# Side-chain replacements in an antibody Fv modelled against a HicA family toxin

The target was a HicA family addiction module toxin from Candidatus Atribacteria bacterium HGW-Atribacteria-1, possibly a single domain of the protein. Its site comprised a lysine-rich helical face with neighbouring strands and loops. All structures were computed, and every outcome was inferred from them rather than measured.

Target sequence: MSKYPIISGKRLIKALLKEGYIVYKGRRGKLGKGSHVSMKHPNNNRIITIVPNTSKDITKGLLATIRRQLNLSKEEFIKILSNS

Starting Fv: VH: EVKLHQSGAELVNPGASVKISCKAPGYTFEYSVMEWVKQRPGHGLEWIGEIFPILDEANYNEKFKDKATFTADTSSNTAYMQLSSLTSDDSAVYYCAKGRFLYWGQGTTVTVSS VL: DIELTQSPSSMYASLGERVTITCKASQDVSNRLNWFQQKPGKSPKTLIYHANNLMDGVPSRFSGSGSGQDYSLIISSLEFEDMGIYYCLQSYSNPLTFGGGTKLELK

The two are predicted to dock like this:
């Protein structure tokens, strides 16, 4: 049984960048406002999420939400986070 | 289609430095890891390292840590690699790649004269 | 460092033939294995990412398979434009490493 690791928002962003996900800003700049960044799959623009850009740990509920938005299995997501 | 545009070919003297640029399209506000790769005939492909412009962080292959320095300008969506203390072994084609090697630049040929 | 061993290093094949190129990793790379093609004098073009995901615009005759340490690139029916050198790349662990390449030539 795998549990979500304890991980900060900044470390989660780095893990997703290492996996190839893209940080992007909306035309109005609202997404990616100081405390949050928008991220998308490099080859499928419909796979998107929003991650808090914070040194604080992300709740397990938010981790589960991000995983589902990225269309990842729990096992896949945990492997991505372990390479941060 | 994402096109990465690298700076032009360089002919340089031994001991000099060169700075190669790699620009993603200027009308996009997208930031991903940018990888740097060296290719020489008979030596295959070698990963030099990577930069995460939005994090202002870089990882270097230990083999190149005293040779290459990465920087980036997020406002222009441009990454840079500086190669220092050039020798004939540094003559190669250098590539940038974006999105964990999904998209490649056209390459920059560096030739170190003898 | 994770070593990637490609087989064969070179091969000849006929138009319409099914071609299989293999890449063996020295340890589990958890499907973080990309395939790219490089034609003479040109920059690389990624075909497959994460073992079996086809890049947009790449013909459906290309596919990837495998897991763990053993991966394959398959061209179901070779076409003239498929000549070139094929490389694998692992993005699982730093330093990122490449296979030695497979040169594919027409008979």
């Amino acid at each position: 049984m795998s549990k979500y690791p304890i991980i900060s928002g900044k470390r989660l962003i780095k893990a997703l960048l290492k996996e190839g996900y893209i940080v992007y800003k909306g035309r109005r700049g609202k997404l990616g406002k100081g405390s949050h960044v928008s991220m998308k799959h490099p080859n499928n623009n419909r796979i998107i999420t929003i991650v808090p850009n914070t040194s604080k740990d992300i709740t397990k509920g938010l981790l589960a939400t991000i995983r589902r938005q990225l269309n990842l299995s729990k096992e896949e997501f945990i492997k991505i986070l372990s390479n941060s | 289609e994402v096109k990465l545009h690298q700076s032009g070919a360089e002919l340089v003297n031994p001991g000099a430095s060169v700075k190669i640029s790699c620009k993603a399209p200027g009308y996009t506000f997208e930031y991903s890891v940018m990888e740097w790769v060296k290719q020489r005939p008979g030596h295959g492909l070698e990963w030099i390292g990577e930069i995460f412009p939005i994090l202002d962080e870089a990882n270097y292959n230990e083999k190149f840590k005293d040779k290459a320095t990465f920087t980036a300008d997020t406002s222009s969506n441009t990454a840079y690699m500086q190669l220092s203390s050039l020798t004939s072994d540094d003559s190669a084609v250098y590539y940038c790649a974006k999105g964990r090697f999904l998209y490649w630049g056209q390459g920059t040929t560096v030739t170190v004269s003898s | 460092d994770i070593e990637l061993t490609q087989s064969p290093s070179s091969m000849y094949a006929s138009l319409g033939e099914r071609v299989t190129i293999t890449c063996k990793a020295s340890q589990d790379v958890s499907n973080r294995l990309n395939w790219f093609q490089q034609k003479p004098g040109k920059s690389p073009k990624t075909l497959i990412y994460h073992a079996n995901n086809l890049m947009d615009g790449v013909p459906s005759r290309f596919s990837g398979s495998g897991s763990g340490q053993d991966y394959s690139l398959i061209i179901s029916s070779l076409e003239f434009e498929d000549m070139g050198i094929y490389y694998c790349l692992q993005s699982y662990s730093n330093p990122l490493t490449f296979g030695g390449g497979t040169k594919l030539e027409l008979k």

HC and LC mark antibody heavy- and light-chain residues, numbered sequentially along each chain; residues without a prefix belong to the target. Each trial was built on and compared with the template, the best design up to that point.

## Trial 1: HC I54→F + HC R100→N

The pair was predicted to be tolerated. In CDR-H2, HC I54 had packed against V23, and the larger phenylalanine also reached I13, K33 and V37. In CDR-H3, asparagine moved the hydrogen bond of HC R100 from the K18 backbone to that of E19. The pose shifted and HC F29 lost its backbone bond to K25, possibly offsetting the added packing. The template stayed.

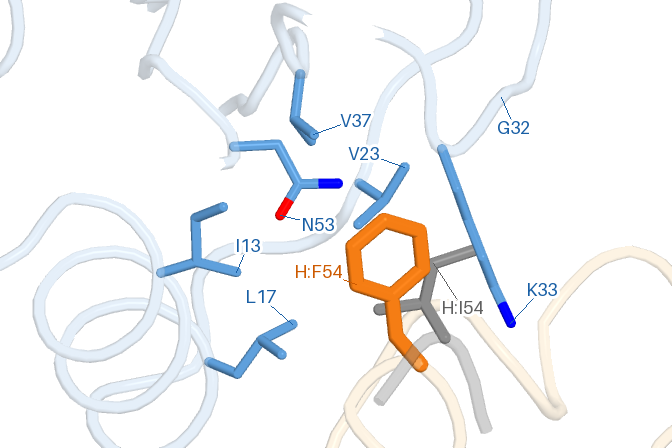
HC I54→F near I13, V23, K33 and V37, with the old side chain gray, the new one orange and target residues blue. These views use one predicted model apiece and draw its polar contacts as dashes; the text counts only contacts that most of the models share.

## Trial 2: HC I54→L + HC L55→W

Predicted binding was essentially unchanged. HC L54 only grazed V23 and its neighbours. Tryptophan kept the packing of HC L55 against K14 and L17, added K10 and I13, and hydrogen-bonded to N53. A gain at one position may have balanced a loss at the other. Neither replacement was kept.

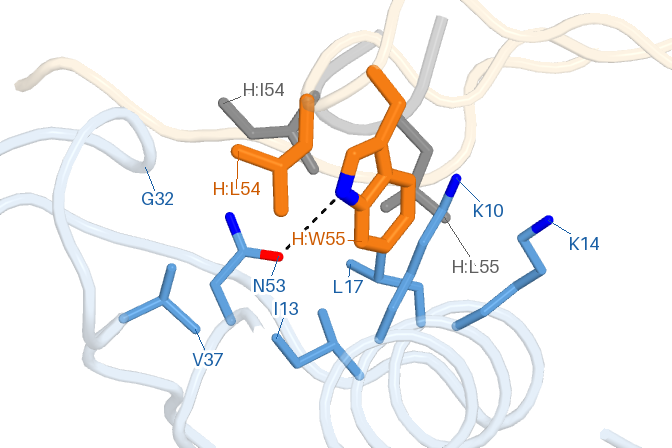
HC I54→L + HC L55→W near K10, I13, K14, L17, V37 and N53.

## Trial 3: HC R100→E

Predicted affinity fell steeply. Arginine had packed against K18 and bonded to its backbone, whereas the glutamate variant could not be placed reliably on the target. A carboxylate cannot donate a hydrogen bond to a backbone carbonyl and might be repelled by nearby E19, but these explanations remained conjecture. The replacement was discarded.

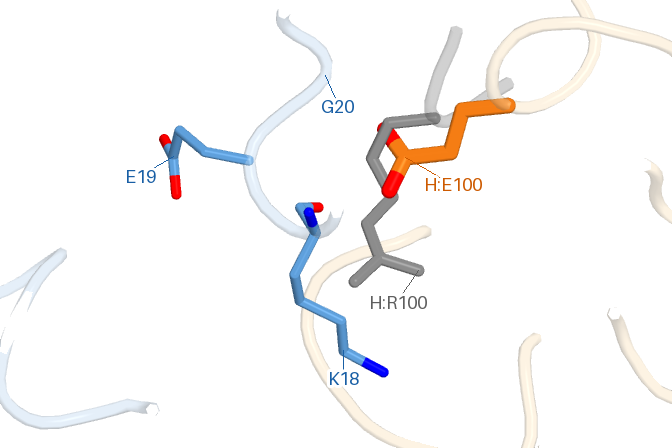
HC R100→E with K18, E19 and G20.

## Trial 4: LC D56→Q

The modelled interface was no better or worse. Both side chains merely brushed N43, suggesting that this CDR-L2 position was too peripheral for its charge to matter. The template was retained.

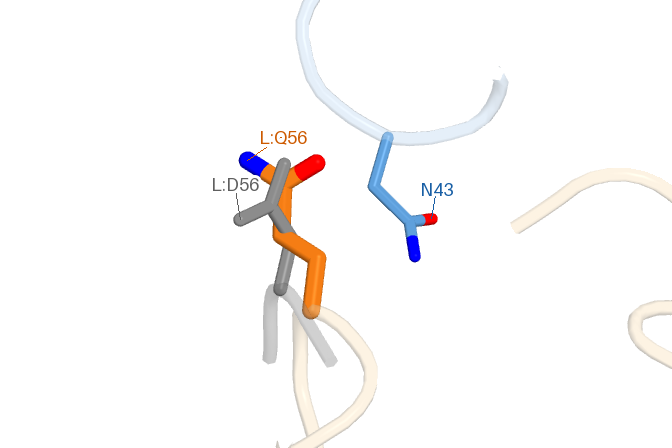
LC D56→Q beside N43.

## Trial 5: HC I54→F + LC L96→W

Predicted binding was stronger. HC F54 extended the isoleucine's V23 contact to I13, L31, G32 and V37, a largely nonpolar patch suited to an aromatic ring. In CDR-L3, LC L96 had made no consistent contact, but tryptophan packed against K18, as HC E50 now did too. Since HC I54→F had brought no net gain with a different partner in trial 1, the tryptophan may have mattered, although it was not isolated. Both entered the template.

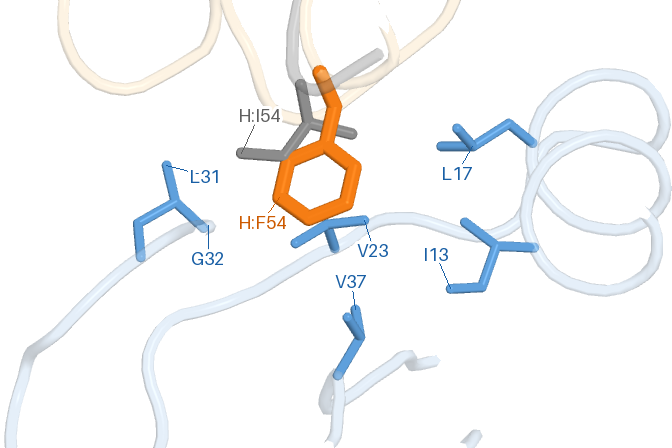
HC I54→F among I13, L17, V23, L31, G32 and V37.

## Trial 6: HC L55→I + LC Y92→R

The modelled interface deteriorated. HC L55 had covered I13, K14 and L17, while isoleucine, which branches closer to the backbone, reached only K14. In CDR-L3, arginine lost the tyrosine's packing and backbone hydrogen bond with K79, bonding to N83 instead. Either loss could have been responsible, and the pair was dropped.

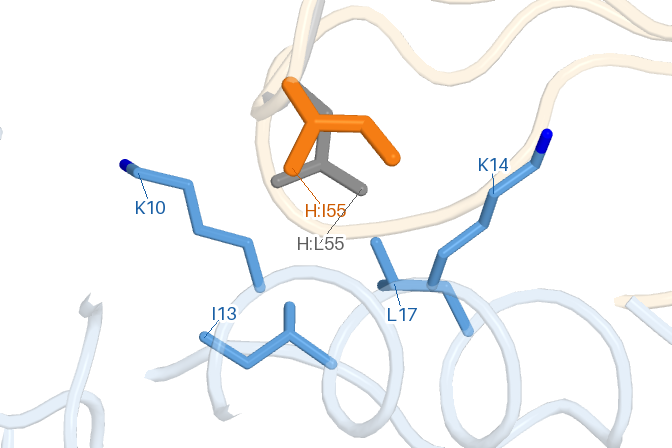
HC L55→I near K10, I13, K14 and L17.

## Trial 7: HC F52→Y + HC N59→R

These CDR-H2 replacements were predicted to be severely damaging. HC F52 had packed against K14, L17 and K18, but tyrosine retained only K18. HC N59 had hydrogen-bonded to K14, whereas arginine put a positive charge near K18. The pose shifted and the salt bridge from HC E50 to K18 disappeared, consistent with charge repulsion. The template stood.

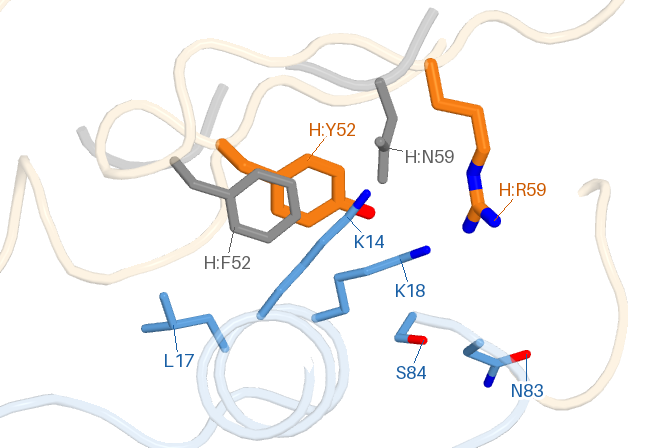
HC F52→Y + HC N59→R with K14, L17 and K18.

## Trial 8: HC F54→V + LC Y49→H

Predicted affinity fell. Valine gave up the phenylalanine's broad nonpolar patch and packed only against K10, in a shifted pose lacking the HC E50 salt bridge to K18. At LC position 49, in the framework, a faint contact with H41 and N43 became a faint one with P42. The smaller HC side chain therefore seemed the likelier cause. Neither was adopted.

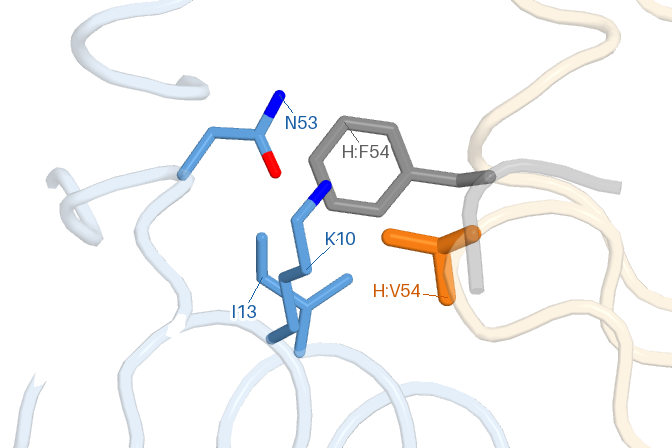
HC F54→V near K10, I13 and N53, with the old binder laid onto the new pose.

## Trial 9: HC F52→E + LC N94→T

Predicted binding was weaker. Glutamate kept the L17 contact but lost the ring's packing against K14 and K18, and formed no salt bridge with either. In CDR-L3, threonine lost the asparagine's hydrogen bond to K18, from which HC E50 also disengaged. Added negative charge apparently could not compensate, and the pair was set aside.

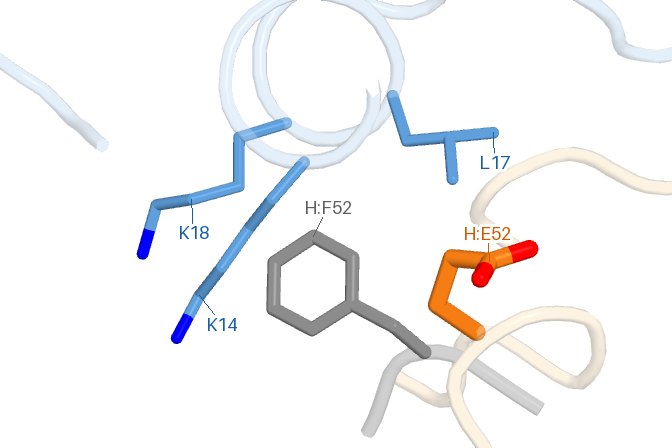
HC F52→E facing K14, L17 and K18.

## Trial 10: HC G99→D + LC N31→G

The combination was predicted to be advantageous. In CDR-H3, aspartate packed against I22, where glycine had made no lasting contact; LC position 31, in CDR-L1, had no steady contact before or after. The pose shifted: HC Y27 met K25 and L31, HC Y31 traded its V23 backbone bond for one to G32, and HC F54 left V23 and V37. The gain may have reflected this reseating and could not be assigned to either replacement. Both were carried forward.

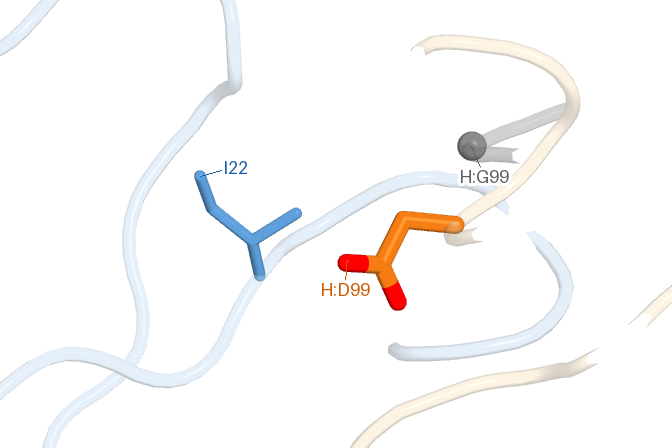
HC G99→D beside I22.

## Trial 11: HC F52→Y + LC M55→N

Predicted affinity held steady. Tyrosine kept K14 and L17 but lost K18, as did LC N94 and LC W96; the contacts did not explain why this cost so little. LC position 55, in CDR-L2, skimmed N43 either way. This result pointed to HC N59→R as the main problem in trial 7, although the templates differed. Neither replacement was kept.

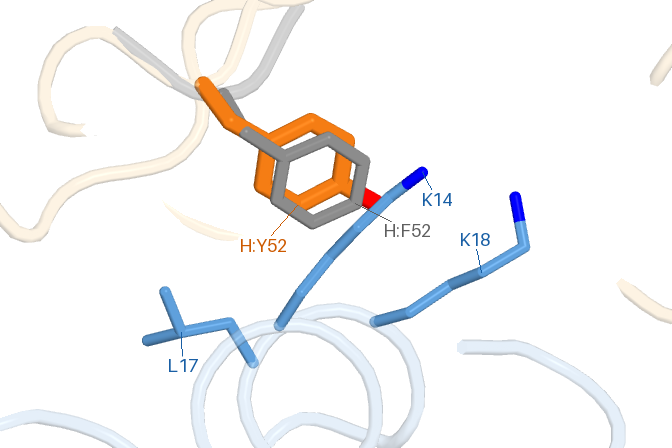
HC F52→Y facing K14, L17 and K18.

## Trial 12: HC L55→D + LC N94→S

The modelled interface deteriorated sharply. Aspartate exchanged the leucine's packing against K10 and K14 for a salt bridge to K14, while serine lost the asparagine's hydrogen bond to K18. HC E50 also lost K18, and HC F54 lost I13. One new ion pair seemed a poor substitute for these contacts, and the template remained.

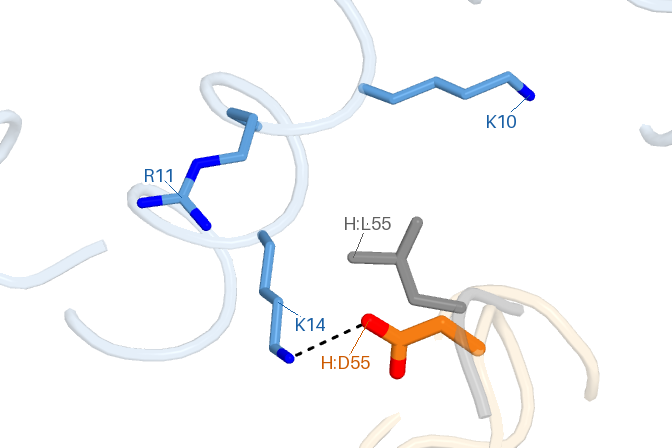
HC L55→D near K10, R11 and K14.

## Trial 13: HC R100→N

Predicted affinity rose. In this template, arginine had packed against K18, E19 and G20 but no longer bonded to the K18 backbone. Asparagine restored that bond and kept the G20 contact. A short, neutral donor probably fitted the shifted pose better, which could explain the contrast with trial 1. It joined the template.

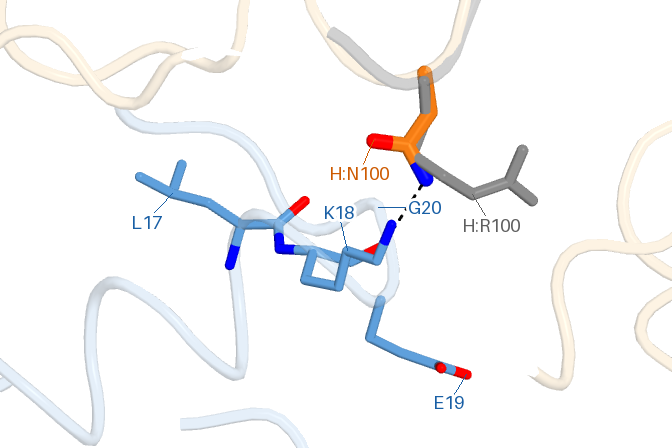
HC R100→N near L17, K18, E19 and G20.

## Trial 14: LC L54→Q + LC D56→G

Both together were predicted to be tolerated. LC position 54 went from grazing N43 to making a backbone hydrogen bond with it, while LC position 56 had no steady contact in either form. This edge of CDR-L2 again appeared to contribute little, and the template was unchanged.

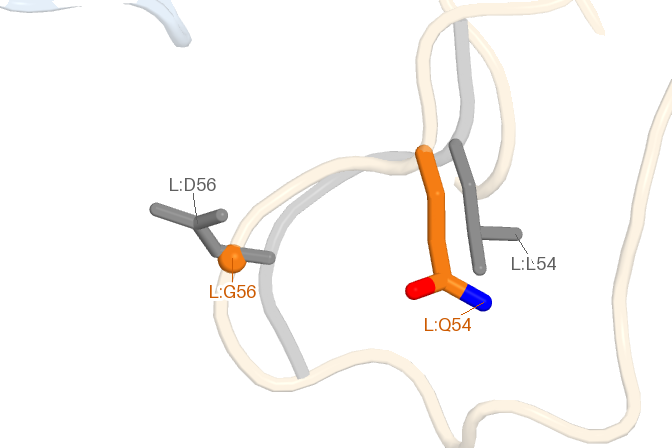
LC L54→Q + LC D56→G, with no target residue close enough to be drawn.

## Trial 15: LC Y92→W

Predicted binding was weaker. Tryptophan still packed against K79 and added E76, but the backbone hydrogen bond moved from K79 to N83, as it had with arginine in trial 6. Tyrosine may have held this loop in a more favorable position. The replacement was not kept.

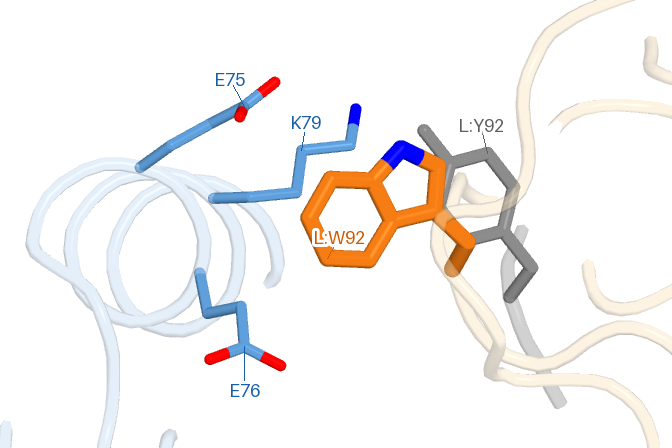
LC Y92→W near E75, E76 and K79.

## The resulting design

The best design came from trial 13 and carried HC I54→F + HC G99→D + HC R100→N + LC N31→G + LC L96→W. Its interface was confidently modelled, and its predicted binding was far stronger than at the start.

Final Fv: VH: EVKLHQSGAELVNPGASVKISCKAPGYTFEYSVMEWVKQRPGHGLEWIGEIFPFLDEANYNEKFKDKATFTADTSSNTAYMQLSSLTSDDSAVYYCAKDNFLYWGQGTTVTVSS VL: DIELTQSPSSMYASLGERVTITCKASQDVSGRLNWFQQKPGKSPKTLIYHANNLMDGVPSRFSGSGSGQDYSLIISSLEFEDMGIYYCLQSYSNPWTFGGGTKLELK

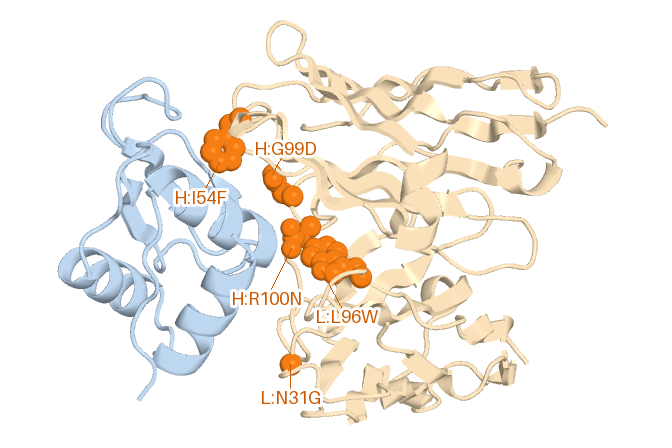
The final complex, with the target pale blue, the binder pale orange and side chains differing from the start as orange spheres.

## What the predictions favored

The predictions favored nonpolar packing by HC F52, HC F54 and HC L55 along the K10–K18 helix, with acidic HC E50 and HC E57 supplying salt bridges. K18 was a focal point, engaged by HC E50, HC F52, LC N94 and LC W96, with the neutral donor HC N100 at its backbone. Around this core, HC Y31 covered V23 and V37, HC D99 met I22, LC R32 paired with E19 and E76, and tyrosine was preferred at LC position 92, against K79.

Single replacements argued against glutamate at HC position 100 and tryptophan at LC position 92. Paired ones suggested, less firmly, avoiding positive charge near K18, acids at HC positions 52 and 55, a small side chain at HC position 54, and loss of LC N94. Changes at LC positions 54–56 offered no predicted benefit.